# Nanobody mutations at the HIN-200 domain of myeloid cell nuclear differentiation antigen

The nanobody covers a surface of strands, loops and an adjoining helix on the HIN-200 domain of myeloid cell nuclear differentiation antigen from *Macaca fascicularis*. All structures and binding effects here are computed and would need experimental confirmation.

Target sequence: AQCQVDTRRNVPQKDPVTVMVLKATAPFKYESPEHGKSTMFHATVASKTQYFHVKVFDISLKEKFIRKKVITISDYSECKGVMEIKEASSVSDFDQNFEVPNRIIEIANKTPKISQLYKQASGTMVYGLFMVQKKSIHKKNTIYEIKDNTGSMDVVGNGKWHNIKCEKGDKLRLFCFQLRTVNRKLKLVCGSHSFIKVI

Starting nanobody: QVQLVESGGGLVQAGGSLRLSCAASGSTLSDYVTGWYRQAPGKQRELVAAILSDGDTVYGDFVKGRFTISRGNAKNTVYLQMNSLSVEDTAVYYCAAIRLGGGRFSRYYWGQGTQVTVSS

The predicted pose of the binder on its target:
């Protein structure tokens, strides 16, 4: 999927945003078509009125993305509903009082129900904590069937997410999986920026 | 899609009060974070106040207890009571609403703005 800043539509640059870090993954390696093996991490951050899922491609920023730290982010971009922080972006400490309503934190941490995922457009990026119902291991990928009280859906893991150590009843925290139609069924498909944490 | 119409702006003496209203149509505000932003010439837009879907409120640090946001659900309207106004409060005040969804950039809906001018 193509993730570019679309300057040709004359969309104004995003205002700087001050946010509190809610969580972040450890840095992990991924395959970039342009740069080969690269490293990134995910974070979730919240302002007083909204939240963002964030991809951070400059791993020198990891110490800025520590739970409860408050930072100001500028020159960021958006792709498929996810904030992206690259070399051109700026992240600075915010050394004043900054409180995020508990309601925003609750919404930021909420996992969408599987029935609601079936209502989303193909290409939507999905984050959440899901329970494994079945694990099917194939030659180059593994299908993790996830289930909740509203339905089930397949999660397709390839590369480093092929045959991860988990079993029925375990939970997978998914970062940046894409809804795509595969064989006429909507599935959560692993991309190069996807990350799984087994709980 | 929600449409937002502000009213209540105008000229007021320092120390005075104004009440802004934001009427919504097209959707019920109870599903939205709704609030007020302001922008003075040459400055970035800043949060004044917001009311969350559960009724909790947030305020910009500069408000310092002078403003109160409230929501009239029966009228689908959000109000901003502004007291103890000073020249620094002069700005265009915009009503804004955002529905937060699972893991996506949410889009603000904006009103056209109402001018507030505080004279000393």
């Amino acid at each position: 999927a193509q993730c570019q800043v679309d300057t040709r539509r004359n969309v104004p640059q995003k205002d700087p945003v001050t946010v509190m870090v809610l969580k972040a993954t450890a840095p992990f390696k991924y395959e970039s078509p342009e740069h080969g093996k690269s490293t990134m991490f995910h974070a979730t951050v919240a302002s007083k009125t909204q939240y963002f899922h964030v991809k951070v491609f400059d791993i020198s920023l990891k110490e800025k993305f520590i739970r409860k730290k408050v930072i100001t982010i500028s020159d960021y971009s958006e792709c498929k509903g996810v904030m992206e922080i690259k070399e051109a972006s700026s992240v600075s400490d915010f050394d004043q009082n900054f409180e995020v309503p508990n309601r925003i934190i609750e919404i930021a941490n909420k996992t969408p129900k599987i029935s609601q995922l079936y209502k989303q457009a193909s290409g939507t990026m999905v984050y959440g904590l899901f329970m494994v119902q079945k694990k099917s291991i194939h030659k180059k990928n593994t299908i993790y069937e996830i289930k909740d009280n509203t339905g089930s859906m397949d999660v397709v893991g390839n590369g480093k997410w092929h045959n991860i150590k988990c079993e029925k009843g375990d939970k997978l925290r998914l970062f940046c999986f894409q809804l795509r139609t595969v064989n006429r069924k909507l599935k959560l498909v692993c991309g190069s920026h996807s990350f799984i944490k087994v709980i | 899609q929600v449409q937002l119409v502000e009213s209540g702006g105008g000229l007021v003496q320092a120390g005075g009060s104004l009440r802004l209203s934001c009427a919504a149509s097209g959707s019920t505000l109870s599903d939205y974070v709704t609030g007020w932003y302001r922008q003075a010439p040459g400055k970035q837009r800043e949060l004044v106040a917001a009311i969350l879907s559960d009724g909790d409120t947030v305020y910009g640090d500069f408000v310092k207890g002078r403003f109160t946001i409230s929501r009239g659900n029966a009228k689908n309207t959000v109000y901003l009571q502004m007291n103890s106004l000073s020249v620094e409060d002069t700005a265009v005040y915009y009503c804004a609403a955002i529905r937060l969804g699972g893991g996506r950039f949410s889009r603000y809906y904006w009103g056209q703005g109402t001018q507030v001018t505080v004279s000393s």

Numbering is sequential along each chain. Mutations are always in the binder, and each design derives from the best so far, called the parent sequence.

## CDR2, CDR3 and the target helix

The first design combines I98P, R104L and R107S in CDR3. Binder Ile98 touches target Gln50, Arg104 hydrogen-bonds to target Thr124, and Arg107 has no steady partner. Benchmarked against the parent sequence, the variant ranks far lower for predicted binding. No reliable binding mode emerges; proline may distort the base of CDR3, but its effect is not isolated.

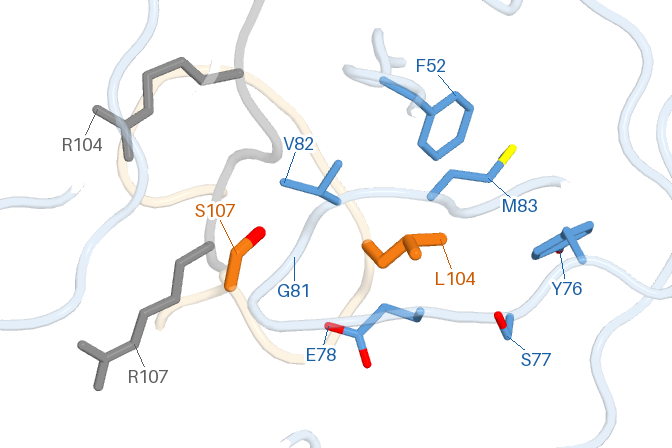
R104L and R107S near target Phe52 and Glu78, with the parent overlaid on the new pose (old side chains gray, new orange, target blue). Each close-up shows one of several predicted models, with close polar atoms joined by dashes; only those that persist from model to model count as bonds in the text.

A50H and G101M enlarge binder residues that graze target Thr49 and Tyr51, respectively. The predicted outcome is a large loss of affinity. The binder cannot be placed confidently, perhaps because one or both sites lack room.

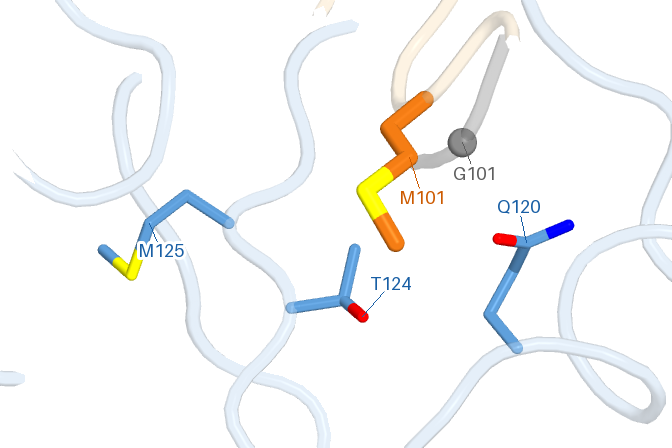
G101M near target Gln120, Thr124 and Met125, with the parent overlaid.

D54Q and R104K replace residues lying against target Arg103 and Thr124, respectively. By prediction, the pair is neutral for binding, and it is not retained. Binder Gln54 hydrogen-bonds to target Arg103, while binder Lys104 bonds to target Gln120 instead of Thr124, suggesting an even exchange of polar contacts.

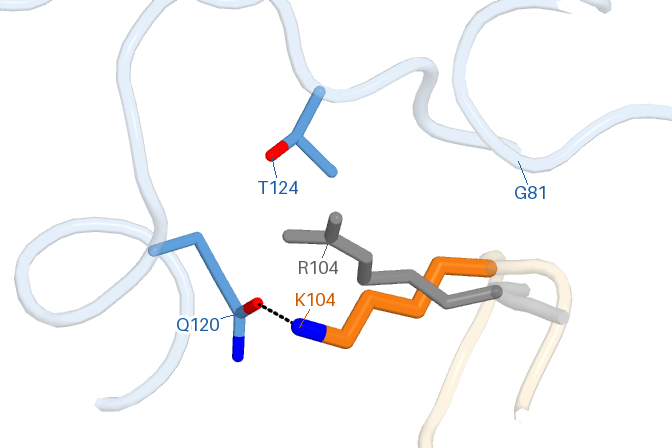
R104K with target Gly81, Gln120 and Thr124.

I98A shortens the side chain against target Gln50, and G102L replaces a glycine that skims target Tyr51. Assessed against the target, the variant loses predicted affinity. Binder Leu102 reaches target Pro112 and Gln120, but Ala98 scarcely meets target Gln50, and hydrogen bonds to target Lys48 and Thr49 disappear. These losses may outweigh the added packing.

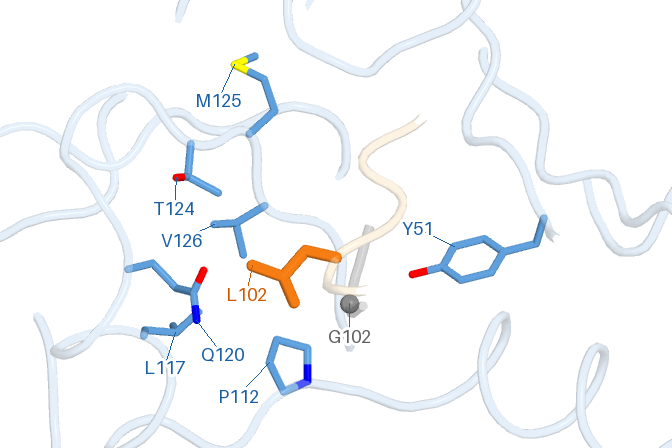
G102L among target Tyr51, Pro112 and Gln120.

S53W replaces a serine at the edge of target Arg103, and L100S removes a leucine resting on target Gln50 and Ile107. Relative to the parent sequence, predicted binding is far worse. The binder shifts, and although its Trp53 meets target Ile104 and Ile107, its Ser100 finds no stable partner. Lost hydrophobic packing at position 100 is one plausible cause.

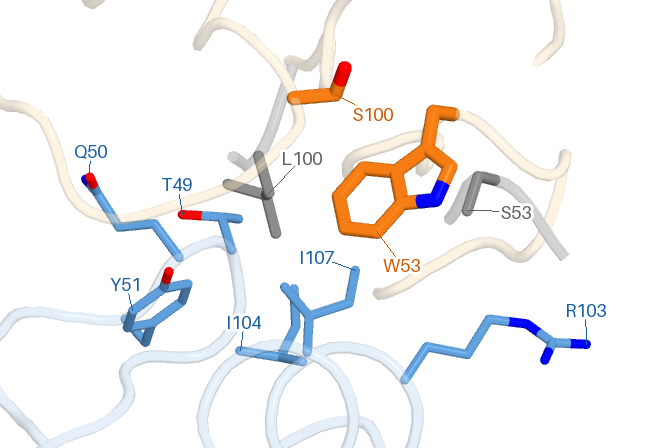
L100S and S53W with target Gln50, Ile104 and Ile107.

S53T and G102P alter residues in marginal contact with target Arg103 and Tyr51, respectively. Compared with the parent sequence, this design ranks higher for predicted binding, and both mutations are carried forward. Binder Thr53 hydrogen-bonds to target Arg103, and binder Pro102 rests against target Lys110 and Pro112. Proline may also stiffen CDR3 usefully, although the two contributions cannot be separated.

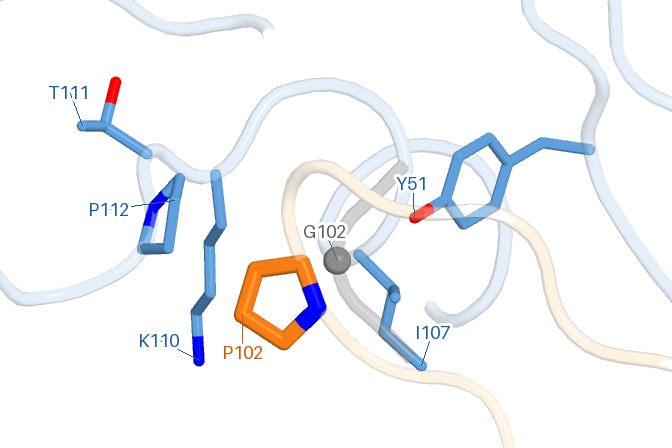
G102P beside target Tyr51, Lys110 and Pro112.

## CDR3 and the surface around target Gln50 and Phe52

V58Y, R104V and Y108Q come next. In the current parent, Val58 touches target Pro101, Arg104 has no persistent contact, and Tyr108 lies against target Gln50 while hydrogen-bonding to target Thr49. The predicted outcome is a gain of affinity, making this the parent sequence.

In a shifted pose, binder Val104 nestles against target Phe52, Tyr76, Glu78 and Met83, with its backbone bonded to target Gln50 and Glu78. Binder Gln108 also hydrogen-bonds to target Gln50, and Tyr58 stays on target Pro101. Nonpolar burial supported by hydrogen bonds may explain the combined gain.

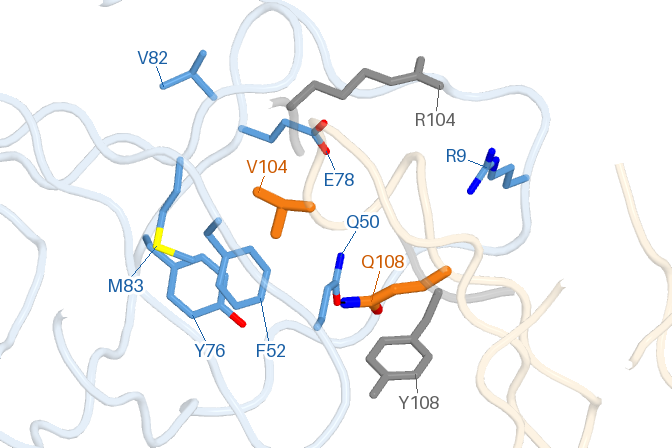
R104V and Y108Q with target Gln50, Phe52 and Met83, with the parent overlaid.

Y58V restores valine opposite target Pro101, while I98V trims a residue touching target Thr49 and Gln50. As modelled, the pair makes little difference to binding, and the parent sequence stands. The valines keep contact with target Pro101 and Gln50, respectively, so the extra bulk appears dispensable here.

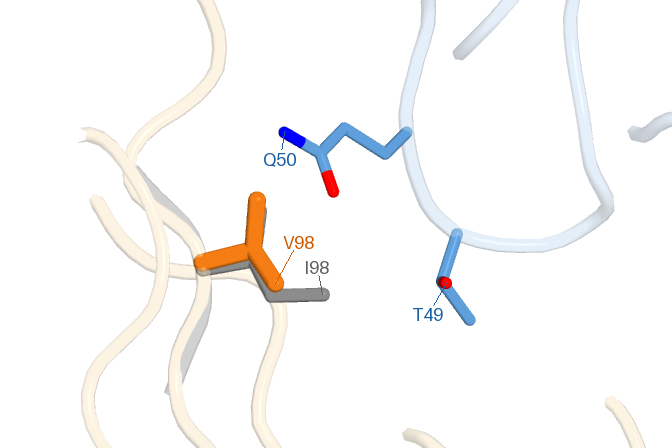
I98V beside target Thr49 and Gln50.

A50L, I98S, G103A and V104Q are made together. Binder Ala50 and Ile98 border target Thr49, the Gly103 backbone bonds to target Gln50 and Gly81, and Val104 occupies the patch around target Phe52. Evaluated against the target, the variant shows a large predicted loss of affinity. Without a dependable pose, contacts cannot explain this, though crowding or lost nonpolar surface could contribute.

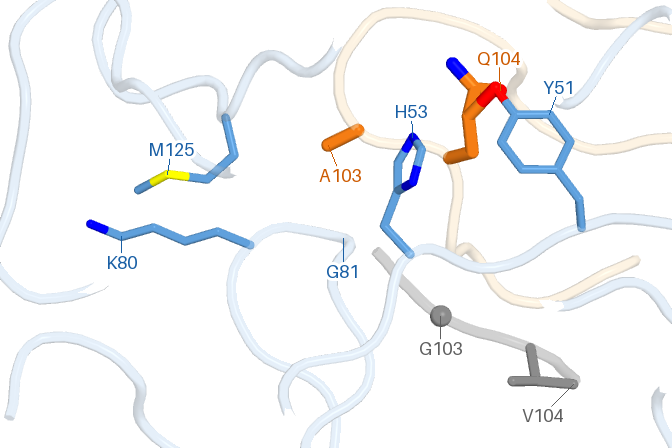
V104Q and G103A near target Tyr51, His53 and Gly81, with the parent overlaid.

I98V, V104M and S106P change residues that respectively touch target Thr49 and Gln50, cover the target Phe52 patch, and hydrogen-bond to target Glu78. Versus the parent sequence, computed binding is far worse. The binder shifts, moving its Met104 to target Pro112, Leu117 and Gln120 and its Pro106 onto target Tyr51, while its Val98 nearly loses contact. The new packing may not repay the lost bonds to target Glu78.

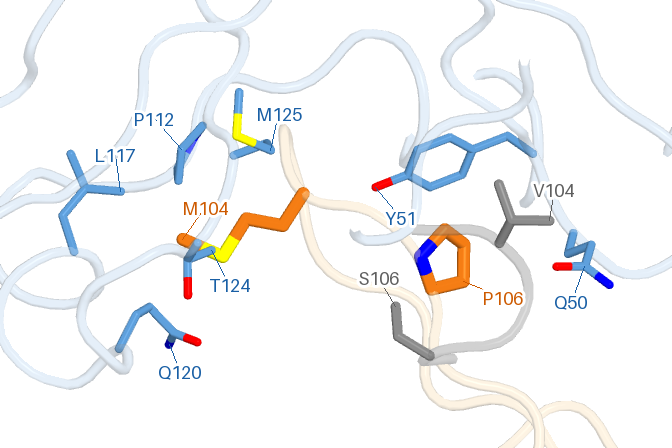
V104M and S106P with target Tyr51, Pro112 and Gln120, with the parent overlaid.

## The CDR3 tip near target Tyr51 and Gly81

The next design carries V33Y, P102V, F105H and S106W. Binder Val33 touches target Thr49, and Pro102 brushes target Tyr51 and Gly81. Binder Phe105 lies against target Pro12, Lys14 and Tyr76 and, like Ser106, bonds to target Glu78. Benchmarked against the parent sequence, predicted binding ranks far lower.

The binder docks differently, with its Tyr33 on target Ile107, Val102 on target Thr124, and His105 and Trp106 around target Phe52. The original arrangement may not accommodate these side chains together.

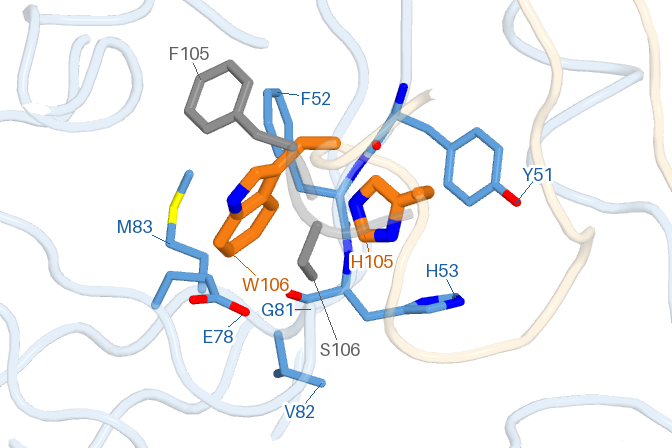
F105H and S106W near target Tyr51, Phe52 and Glu78, with the parent overlaid.

V33N, Y58V, L100Y and F105N replace residues that contact, respectively, target Thr49, Pro101, the helix at Ile104 and Ile107, and the surface around Tyr76. The prediction is a large loss of affinity. In a shifted pose, binder Val58 and Tyr100 keep those partners, while Asn33 and Asn105 bond to the target backbone at Thr49 and Lys80. These polar contacts may be poor compensation for hydrophobic burial.

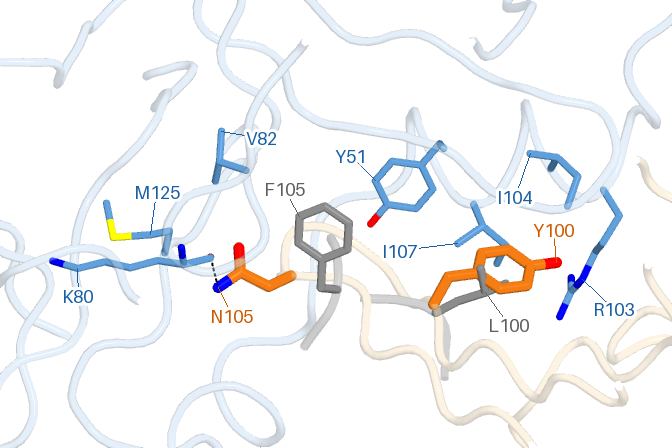
F105N and L100Y with target Lys80, Ile104 and Ile107, with the parent overlaid.

Y58V, V104M, F105A and S106P alter the contact with target Pro101 and three consecutive residues bonded to target Glu78. The modelling suggests a slight gain for binding, and all four are carried forward.

The pose shifts: binder Met104 meets target Gln120 and Thr124, with its backbone bonded to target Tyr51. Binder Ala105 touches target Gly81, Pro106 touches target Tyr51, and Asp61 regains a salt bridge with target Lys48. Since V104M and S106P fare badly alongside I98V, context evidently matters. A small residue at 105 may help the loop settle, but no design isolates this.

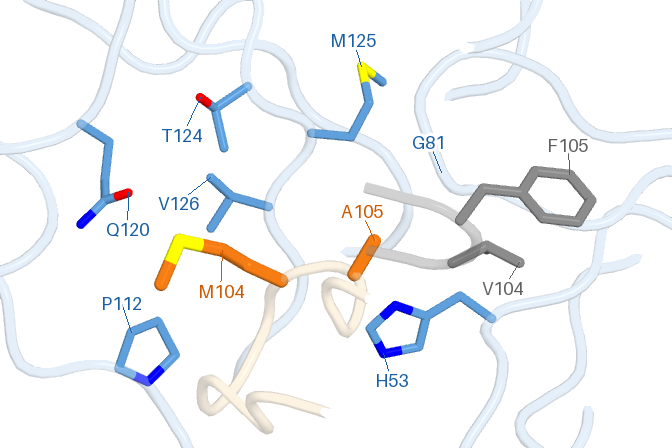
V104M and F105A with target Gly81, Gln120 and Thr124, with the parent overlaid.

D54W, V58A, P106W and Q108T replace the partners of target Arg103, Pro101, Tyr51 and Gln50, respectively. Assessed against the target, the variant suffers a large drop in predicted affinity. Both tryptophans find contacts, but the binder shifts, its Thr108 hardly reaches target Gln50, and its Tyr37 and Thr53 lose hydrogen bonds. Added bulk may displace these polar anchors.

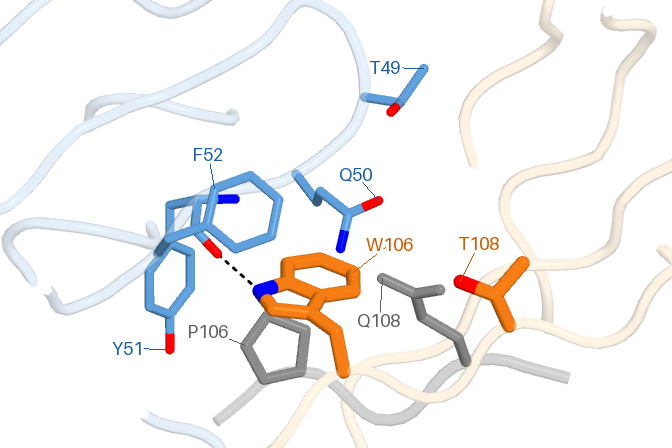
P106W and Q108T beside target Gln50 and Tyr51.

I98V, G101Q and P106G affect a side chain on target Gln50, a backbone bond to target Tyr51 and a ring against that same tyrosine. Relative to the parent sequence, predicted binding is about equal, and the mutations are not kept. The first two contacts persist, while binder Gly106 has no steady partner. New contacts from binder Pro102 and Gly103 may offset this and other losses.

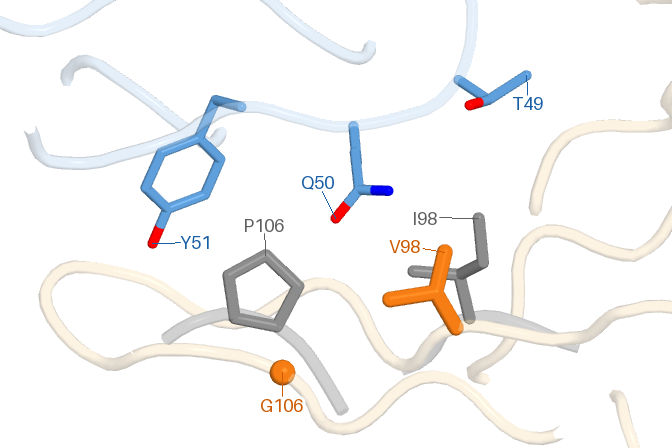
I98V and P106G with target Thr49, Gln50 and Tyr51.

## The whole interface

The best design carries S53T, G102P, R104M, F105A, S106P and Y108Q. Its interface is confidently modelled, and its predicted binding is far better than that of the starting nanobody.

Final sequence: QVQLVESGGGLVQAGGSLRLSCAASGSTLSDYVTGWYRQAPGKQRELVAAILTDGDTVYGDFVKGRFTISRGNAKNTVYLQMNSLSVEDTAVYYCAAIRLGPGMAPRQYWGQGTQVTVSS

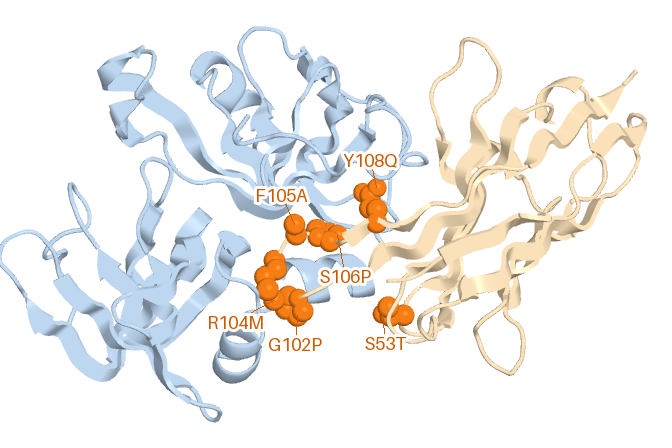
The final complex, with the target pale blue, the binder pale orange and side chains that differ from the start as orange spheres.

The predictions favor a binder that grips the target from Lys48 to Tyr51. Binder Val33, Leu47, Ile98 and Leu100 supply aliphatic packing, Tyr37 and Gln108 supply hydrogen bonds, and Asp61 supplies a complementary charge. Near the target helix, they favor binder Thr53 against target Arg103 together with binder Pro102 against target Lys110.

The CDR3 tip is best treated as a unit: binder Val104, Phe105 and Ser106 suit the surface around target Phe52 and Glu78, whereas Met104, Ala105 and Pro106 suit target Gln120, Gly81 and Tyr51. Binder position 58 accepts valine or tyrosine, and 98 tolerates valine in some contexts. Although the evidence comes from combined mutations, the predictions argue against enlarging binder Ala50, placing tryptophan at 53, 54 or 106, using proline, alanine or serine at 98, or replacing Val33 or Leu100 with small polar or aromatic residues.